# Pairing a Minibinder with a Strand of a Microbacterium Aspartyl Protease

This site on an aspartyl protease family protein from Microbacterium poses a mixed chemical problem. It offers a strand whose backbone can accept a hydrogen-bonding partner, beside a helix bearing both aliphatic and polar side chains. A binder must satisfy the polar groups it buries while fitting the greasy surface around them. All structures and binding changes described here are computational predictions, not experimental observations.

Target sequence: MLLGLDVLRRHRLDFRFSVPQLVLDADSPVDERRALVQSSRGHPYVEVARADGAWPAIWDSGASVSVIDRGVVARHPELFHPAGEAEGTDASGAANELPLVLLPEVSIGGRRFPPSIAAVADIAALARPDDPGFELILGMPMLRHADWALDLREGWWGYLA

Starting binder, 81 residues: RRRVRRYIPPKGGSSLTNEVIRELVIILEKLSSEDEEVEVEEEEDSVSLTIRFANGFSIVANAPDPESLAKILGELWELLQ

Structure prediction before any mutation:
């Protein structure tokens, strides 16, 4: 699906998951241009809000599953419901099962997203020291609920009508 | 709506630029594991290219002129490697 943001970052990118379609350099209106935080490598971040806080999240249309940091789940067990396990590979290369949880309803840029299943893994430590931290990888199961415009060069994002 | 299975150059466009776009489209078709349909549409002050994949996904690139469009095709080719 996603074709690597680092190659296309000079273009406005409209991810119309409802079609599905990727449009480069459209001038279609967005609801609001929100500031886009990026890592030193150009990974886009969004803030995923919930009732009493927020998770900084990497926006990743190349992720077929969302991933929530294990520490977040441990600190806030009341927000998550167990949803089984999925096969994965740990840091040693050994095959392991990753816990699955049901994420609560969240808000991103004021838009509500329904509960979605995510894998639980140690992801917060993956942030480089000089990059913004993140606690969630926002993958296609969540992203597919909206159509998004991202402009990495000009540093904004918004929802498409 | 008009569907084009192969690249059809815009009428009145630059022959060199159209040739570059044609070659890049052929390269994209060779690199895909699925059939693509490619359509180019030219207007007075813009051009666009649509690549439609067999799985229903499509990519649309908008540019002010054919030379700019050729650069976008090169980027897409690099990405699909």
């Amino acid at each position: 699906m996603l074709l690597g943001l680092d190659v296309l970052r000079r273009h406005r990118l409209d991810f119309r998951f409802s079609v599905p379609q990727l449009v480069l350099d459209a001038d279609s209106p967005v609801d609001e241009r929100r500031a886009l935080v990026q890592s030193s490598r150009g990974h886009p971040y969004v803030e995923v809000a919930r009732a009493d806080g927020a998770w900084p999240a990497i926006w990743d249309s190349g992720a077929s599953v969302s991933v929530i940091d294990r520490g977040v789940v441990a600190r806030h067990p009341e927000l998550f419901h167990p949803a089984g396990e999925a096969e994965g590979t740990d840091a040693s290369g050994a095959a392991n099962e990753l816990p699955l949880v049901l994420l609560p309803e969240v808000s991103i840029g004021g838009r509500r997203f329904p509960p979605s299943i995510a894998a639980v893994a140690d992801i917060a430590a993956l942030a480089r020291p000089d990059d913004p931290g993140f606690e969630l990888i926002l993958g296609m199961p969540m992203l597919r609920h909206a159509d998004w415009a991202l402009d990495l060069r000009e540093g904004w994002w918004g929802y498409l009508a | 709506r008009r569907r084009v299975r192969r690249y059809i150059p815009p009428k009145g466009g630059s022959s060199l630029t159209n040739e570059v776009i044609r070659e890049l489209v052929i390269i994209l078709e060779k690199l895909s594991s699925e059939d693509e349909e490619v359509e180019v549409e030219e207007e007075e002050d813009s051009v666009s290219l649509t690549i439609r994949f067999a799985n229903g996904f499509s990519i649309v690139a908008n540019a002010p002129d054919p030379e700019s469009l050729a650069k976008i095709l090169g980027e897409l080719w690099e990405l699909l490697q």

The binder's third strand pairs with the target through backbone hydrogen bonds from Ser58, Val60 and Asn62 to target residues Pro20, Leu22 and Leu24. Its second helix meets the target's helical region through Ile72, Glu75 and Leu79. Mutations always refer to the binder, and each variant is built on and compared with the working design, the best so far.

## 1. F57L + I59V

F57L + I59V is predicted to destabilize the complex greatly. Phe57 lies against target Pro20, Gln21 and Leu22, whereas leucine reaches only Pro20. Val59, also on the pairing strand, loses isoleucine's faint contact with target Leu24. Both side chains shrink, suggesting a loss of packing, and the starting sequence remains the working design.

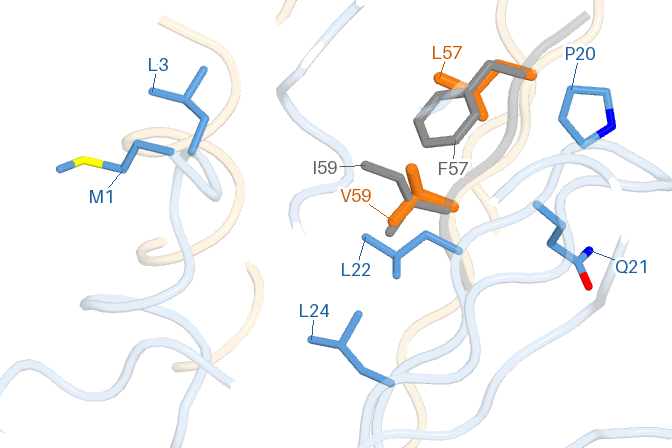
F57L + I59V near target Pro20, Gln21, Leu22 and Leu24, with old side chains gray, new ones orange and target residues blue. Only one of the repeated predictions is pictured each time, with dashes for its possible hydrogen bonds; the text counts only contacts that most of the models share.

## 2. L24M + N62F

With L24M + N62F, predicted binding is improved. Binder position 24, in the first helix, has no steady target contact as either residue. Phe62 gives up asparagine's side-chain hydrogen bond to target Leu24, but keeps the backbone pairing and spreads over target Val23, Asp25 and Ala26. This added nonpolar cover is the likelier cause, although it is not tested alone. Both mutations enter the working design.

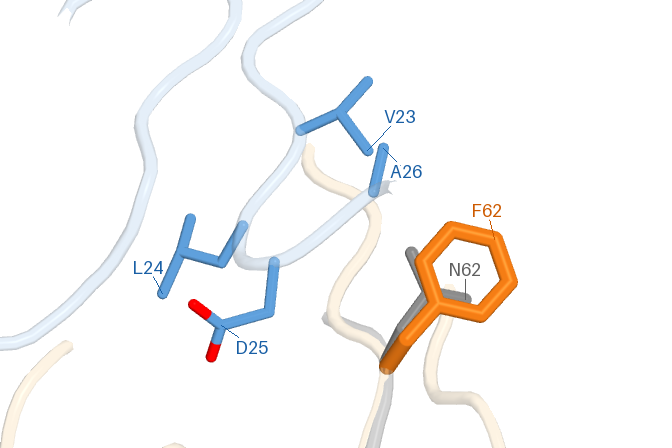
N62F beside target Val23, Leu24, Asp25 and Ala26.

## 3. S58Q + V60T

S58Q + V60T is predicted to be harmful. Backbone pairing survives at both positions. Gln58 rests against target Gln21 without serine's hydrogen bond, while Thr60 hydrogen-bonds to Gln21 where valine packed against it. Exchanging these roles appears unfavorable, perhaps because threonine makes the surface next to target Val23 more polar.

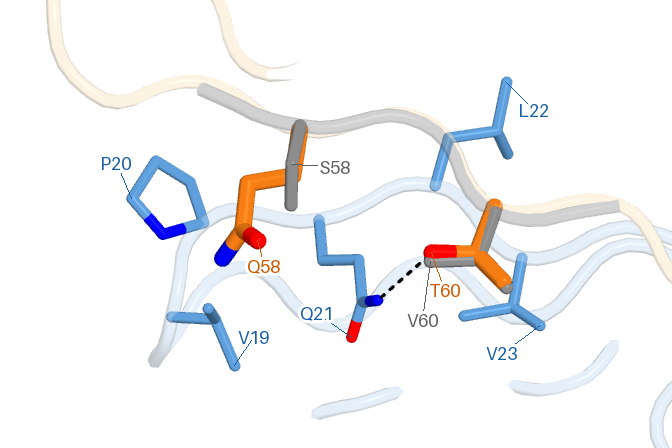
S58Q + V60T along target Val19 to Val23.

## 4. I59F + V60F + A61S

Predicted binding is sharply reduced by I59F + V60F + A61S, and no reliable bound arrangement emerges. Originally, Val60 packs against target Gln21 and Val23, Ala61 meets target Leu24, and Ile59 grazes target Leu22 and Leu24. Adjacent aromatic rings may overcrowd the pairing strand, but there are no dependable new contacts to support that inference.

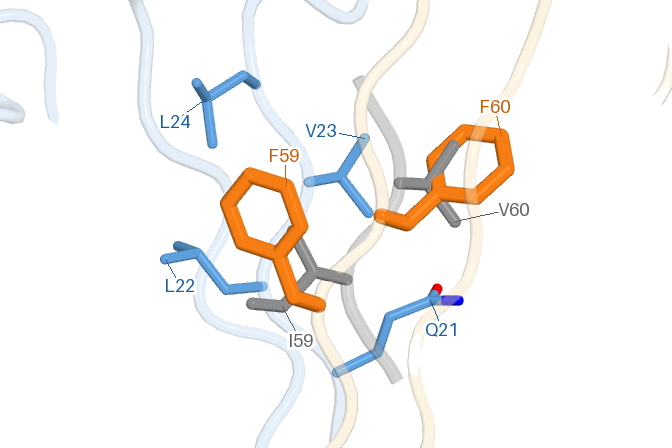
I59F and V60F beside target Gln21 to Leu24.

## 5. I59L + F62R

I59L + F62R is predicted to be very harmful. Leu59 sits more firmly against target Leu22 than isoleucine does. Arg62, however, trades the ring's packing and the backbone pairing with target Leu24 for a hydrogen bond to the backbone of target Asp25. Despite that nearby acid, a flexible cation seems a poor substitute for a nonpolar ring.

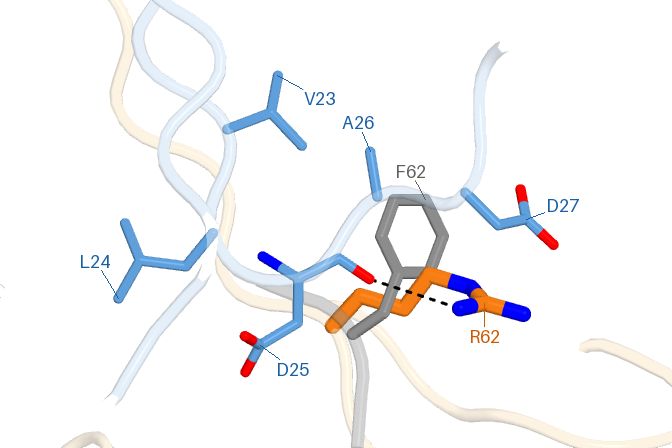
F62R beside target Val23 to Asp27.

## 6. F57I + F62L

F57I + F62L is predicted to destabilize the complex markedly. Ile57 retains only target Pro20, Leu62 keeps target Val23 and Ala26 but misses Asp25, and the binder shifts position. Both replacements are hydrophobic, so the breadth of the rings at the ends of the pairing strand probably matters too.

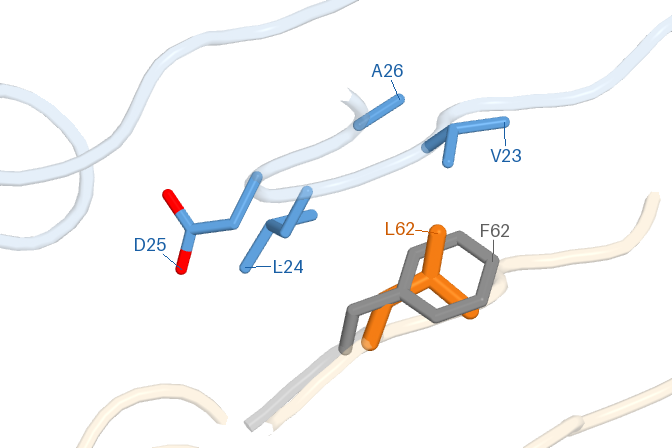
F62L beside target Val23 to Ala26.

## 7. F57V + E75M

For F57V + E75M, predicted binding is greatly reduced. Val57 scarcely reaches target Pro20 and loses the ring's other partners. On the binder helix, Met75 packs against target Val7 and His11 but cannot reproduce glutamate's hydrogen bond to the histidine. Either loss could contribute.

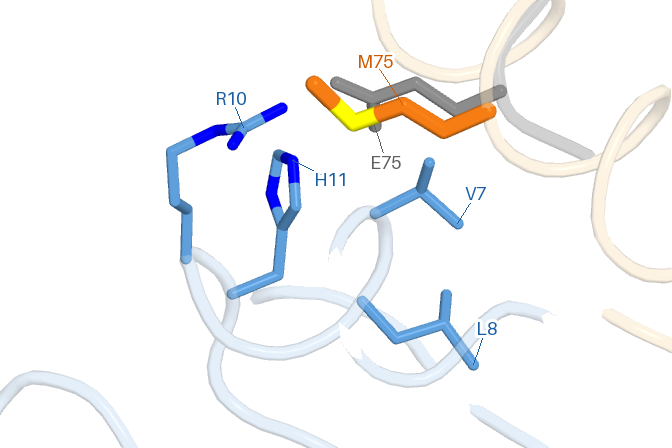
E75M near target Val7, Leu8, Arg10 and His11.

## 8. V47P + F57R

V47P + F57R is predicted to be severely harmful. Arg57 only brushes target Pro20, and the neighboring Ser58 loses its backbone hydrogen bond to that residue, suggesting that the pairing frays. Position 47 has no steady target contact before or after, but proline lacks an amide hydrogen and could disturb the binder's second strand.

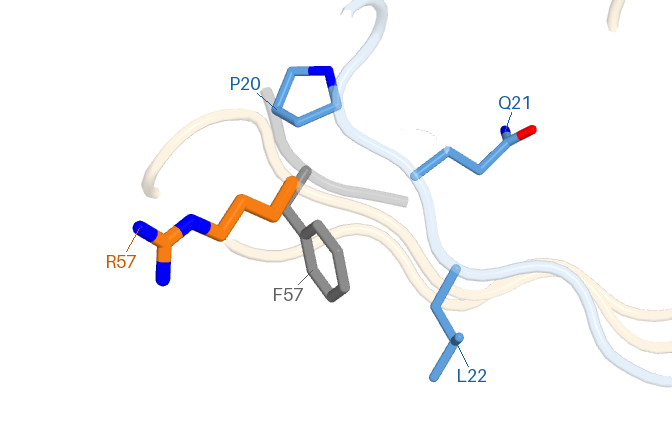
F57R beside target Pro20, Gln21 and Leu22.

## 9. L16F + L79A

L16F + L79A is predicted to be harmless, with no clear gain. Binder position 16 lies in a loop and stays out of steady contact. Leu79 packs against target Gly4 and Leu8, whereas Ala79 forms a backbone hydrogen bond with Gly4 and packs against target Val7 and Leu8. Binder Leu76 and Glu78 gain contact with target Leu24 and Val7, respectively, while Glu75 moves from Val7 toward His11. The helix appears to resettle around the smaller residue, but the variant is not carried forward.

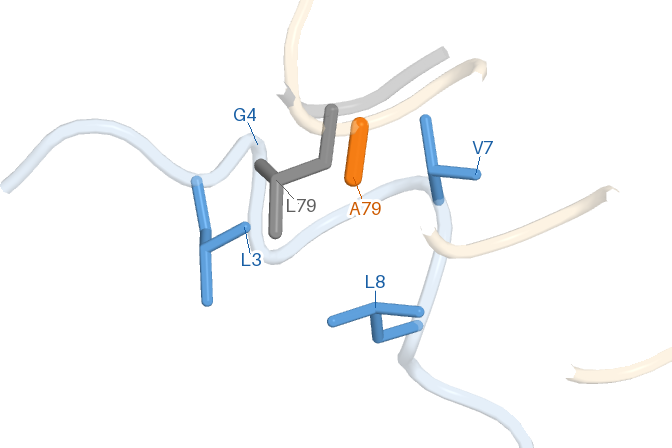
L79A near target Leu3, Gly4, Val7 and Leu8.

## 10. F57Y + E75A + E78R

F57Y + E75A + E78R is predicted to destabilize the complex substantially. Although aromatic, Tyr57 holds only target Pro20. Ala75 still touches target Val7 but cannot hydrogen-bond to His11, and Arg78 loses glutamate's marginal contact with Val7. Making the helix more positive near target Arg10 may add to the cost.

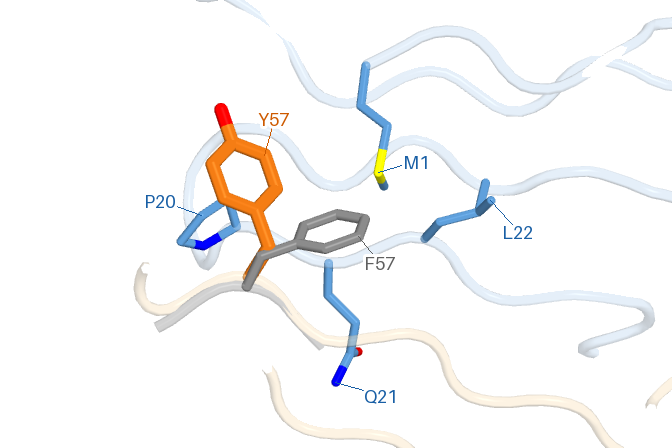
F57Y near target Met1, Pro20, Gln21 and Leu22.

## 11. V60A + F62W + E75R

Predicted binding falls steeply with V60A + F62W + E75R, and the binder cannot be placed with confidence. The mutations trim the side chain over target Gln21 and Val23, enlarge the ring over target Ala26, and reverse the charge beside target His11. Without a trustworthy structure, their effects cannot be traced.

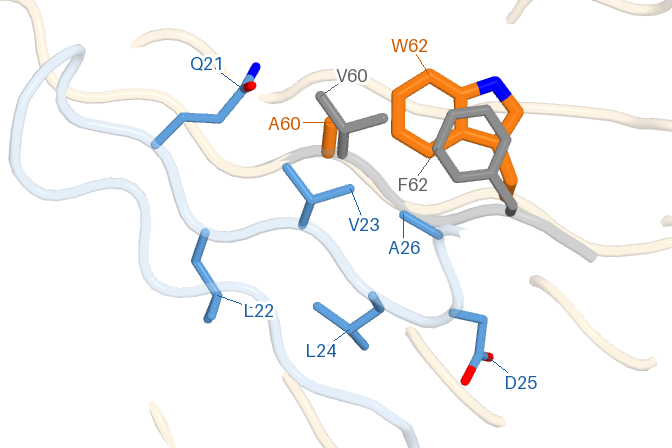
V60A and F62W along target Gln21 to Ala26.

## 12. F62Y + E75Y

F62Y + E75Y is predicted to be highly harmful. Tyr62 preserves phenylalanine's contacts, so these reveal no defect on the strand. Tyr75 keeps target Val7 but loses the hydrogen bond to His11, and binder Leu79 leaves target Gly4. The helix is thus the likelier source of the loss, though a cost from the hydroxyl of Tyr62 is not excluded.

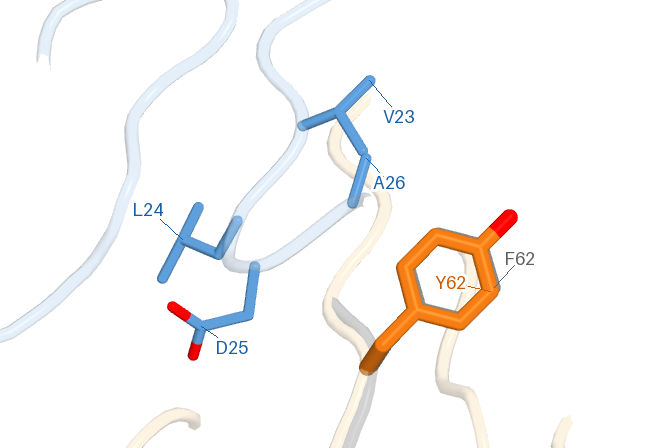
F62Y beside target Val23 to Ala26.

## 13. F57L + S58Q

With F57L + S58Q, predicted binding is reduced. Gln58 maintains the backbone pairing and here both hydrogen-bonds to and packs against target Gln21. Leu57 merely skims target Pro20 and Gln21 and loses Leu22, which again suggests that leucine cannot cover the ring's footprint.

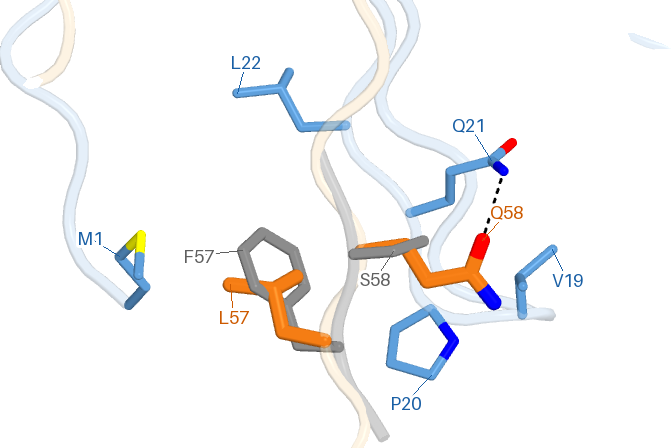
F57L + S58Q near target Met1 and Val19 to Leu22.

## 14. D35I + F62A + I72V

D35I + F62A + I72V is predicted to destabilize the complex. Loop position 35 has no steady target contact in either form. Ala62 loses the ring's packing and the backbone bond to target Leu24, while Val72 only grazes target His11, against which isoleucine packed. Binder Glu75 gains packing on His11 and leaves target Val7. The shortened side chains probably leave the interface underfilled.

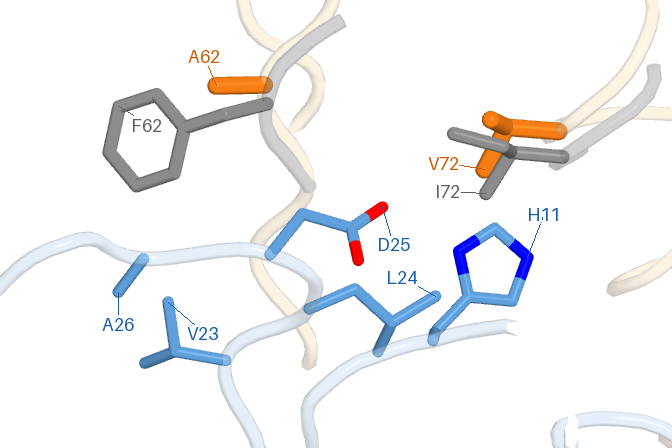
F62A and I72V near target His11 and Val23 to Ala26.

## 15. F57W + V60H + E75N

F57W + V60H + E75N is predicted to be strongly harmful, leaving no credible model of the complex. The mutations enlarge the ring beside target Pro20, place a polar ring over target Val23, and shorten and neutralize the partner of target His11. Crowding is plausible, but no single cause can be identified.

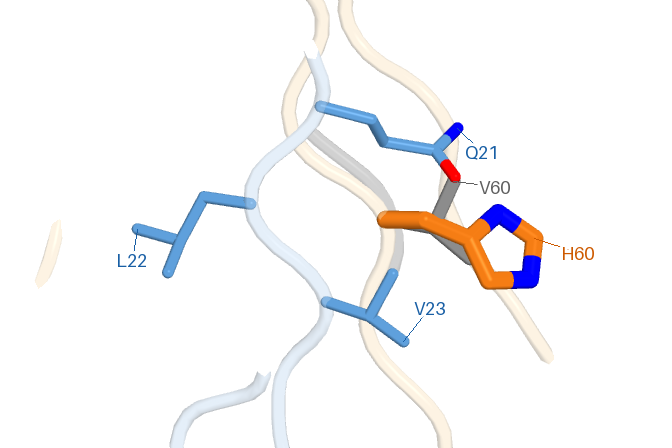
V60H beside target Gln21, Leu22 and Val23.

## 16. L16F + E36D + L79A

L16F + E36D + L79A is predicted to be helpful. Neither binder loop position, 16 or 36, contacts the target steadily before or after. As in variant 9, Ala79 hydrogen-bonds to the backbone of target Gly4, Leu76 and Glu78 join the interface, and Glu75 leaves target Val7. Here Ala79 also packs against Gly4, and Phe57 reaches target Met1. Only E36D distinguishes the two variants, so it may act indirectly, but the contacts do not explain how. All three mutations are kept.

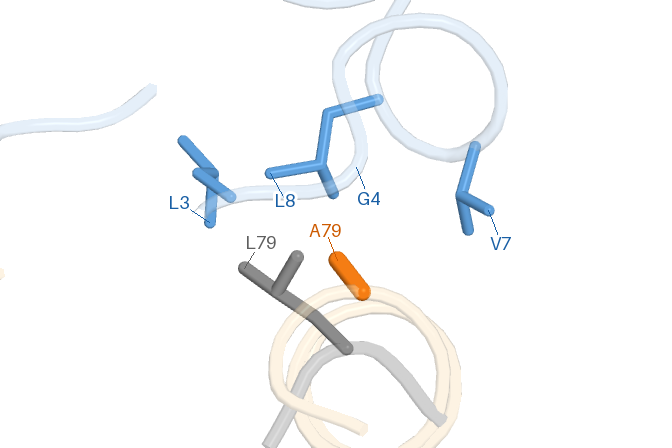
L79A beside target Leu3, Gly4, Val7 and Leu8.

## What the target asks of a binder

The best design carries L16F + L24M + E36D + N62F + L79A. Its interface is modelled with confidence, and its predicted binding is much improved over the start.

Final binder: RRRVRRYIPPKGGSSFTNEVIREMVIILEKLSSEDDEVEVEEEEDSVSLTIRFANGFSIVAFAPDPESLAKILGELWEALQ

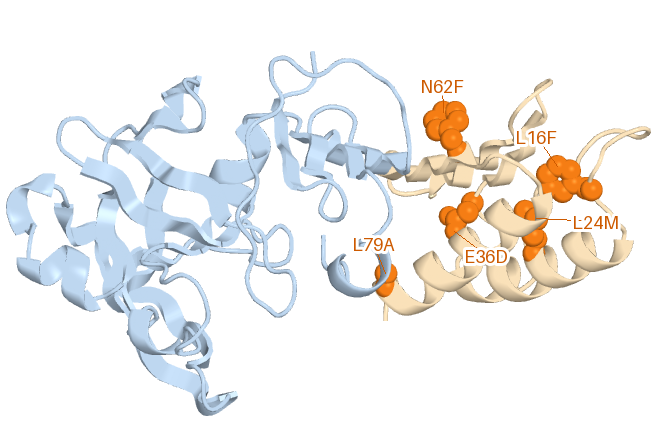
The whole final complex, with the target pale blue, the binder pale orange and side chains that differ from the start as orange spheres.

The predictions favor a binder strand paired with target Pro20, Leu22 and Leu24, with a phenylalanine at each end. Phe57 covers target Met1 and Pro20 to Leu22, and Phe62 covers target Val23, Asp25 and Ala26. Between them, a small hydrogen-bonding Ser58 and a compact, nonpolar Val60 suit target Gln21 and Val23.

On the binder helix, they favor Ile72 packing against target His11 and Glu75 hydrogen-bonding to it. Hydrophobic Leu76 and Leu80 cover target Leu8, Leu24 and Leu3, and Glu78 rests against target Val7. A small Ala79 fits beside target Gly4, although its predicted benefit appears only alongside the loop mutations L16F + E36D.

The predictions disfavor replacing either phenylalanine, even with another aromatic residue, crowding the middle of the strand, and giving up Glu75. Because every variant combines mutations, these preferences are inferences from recurring patterns.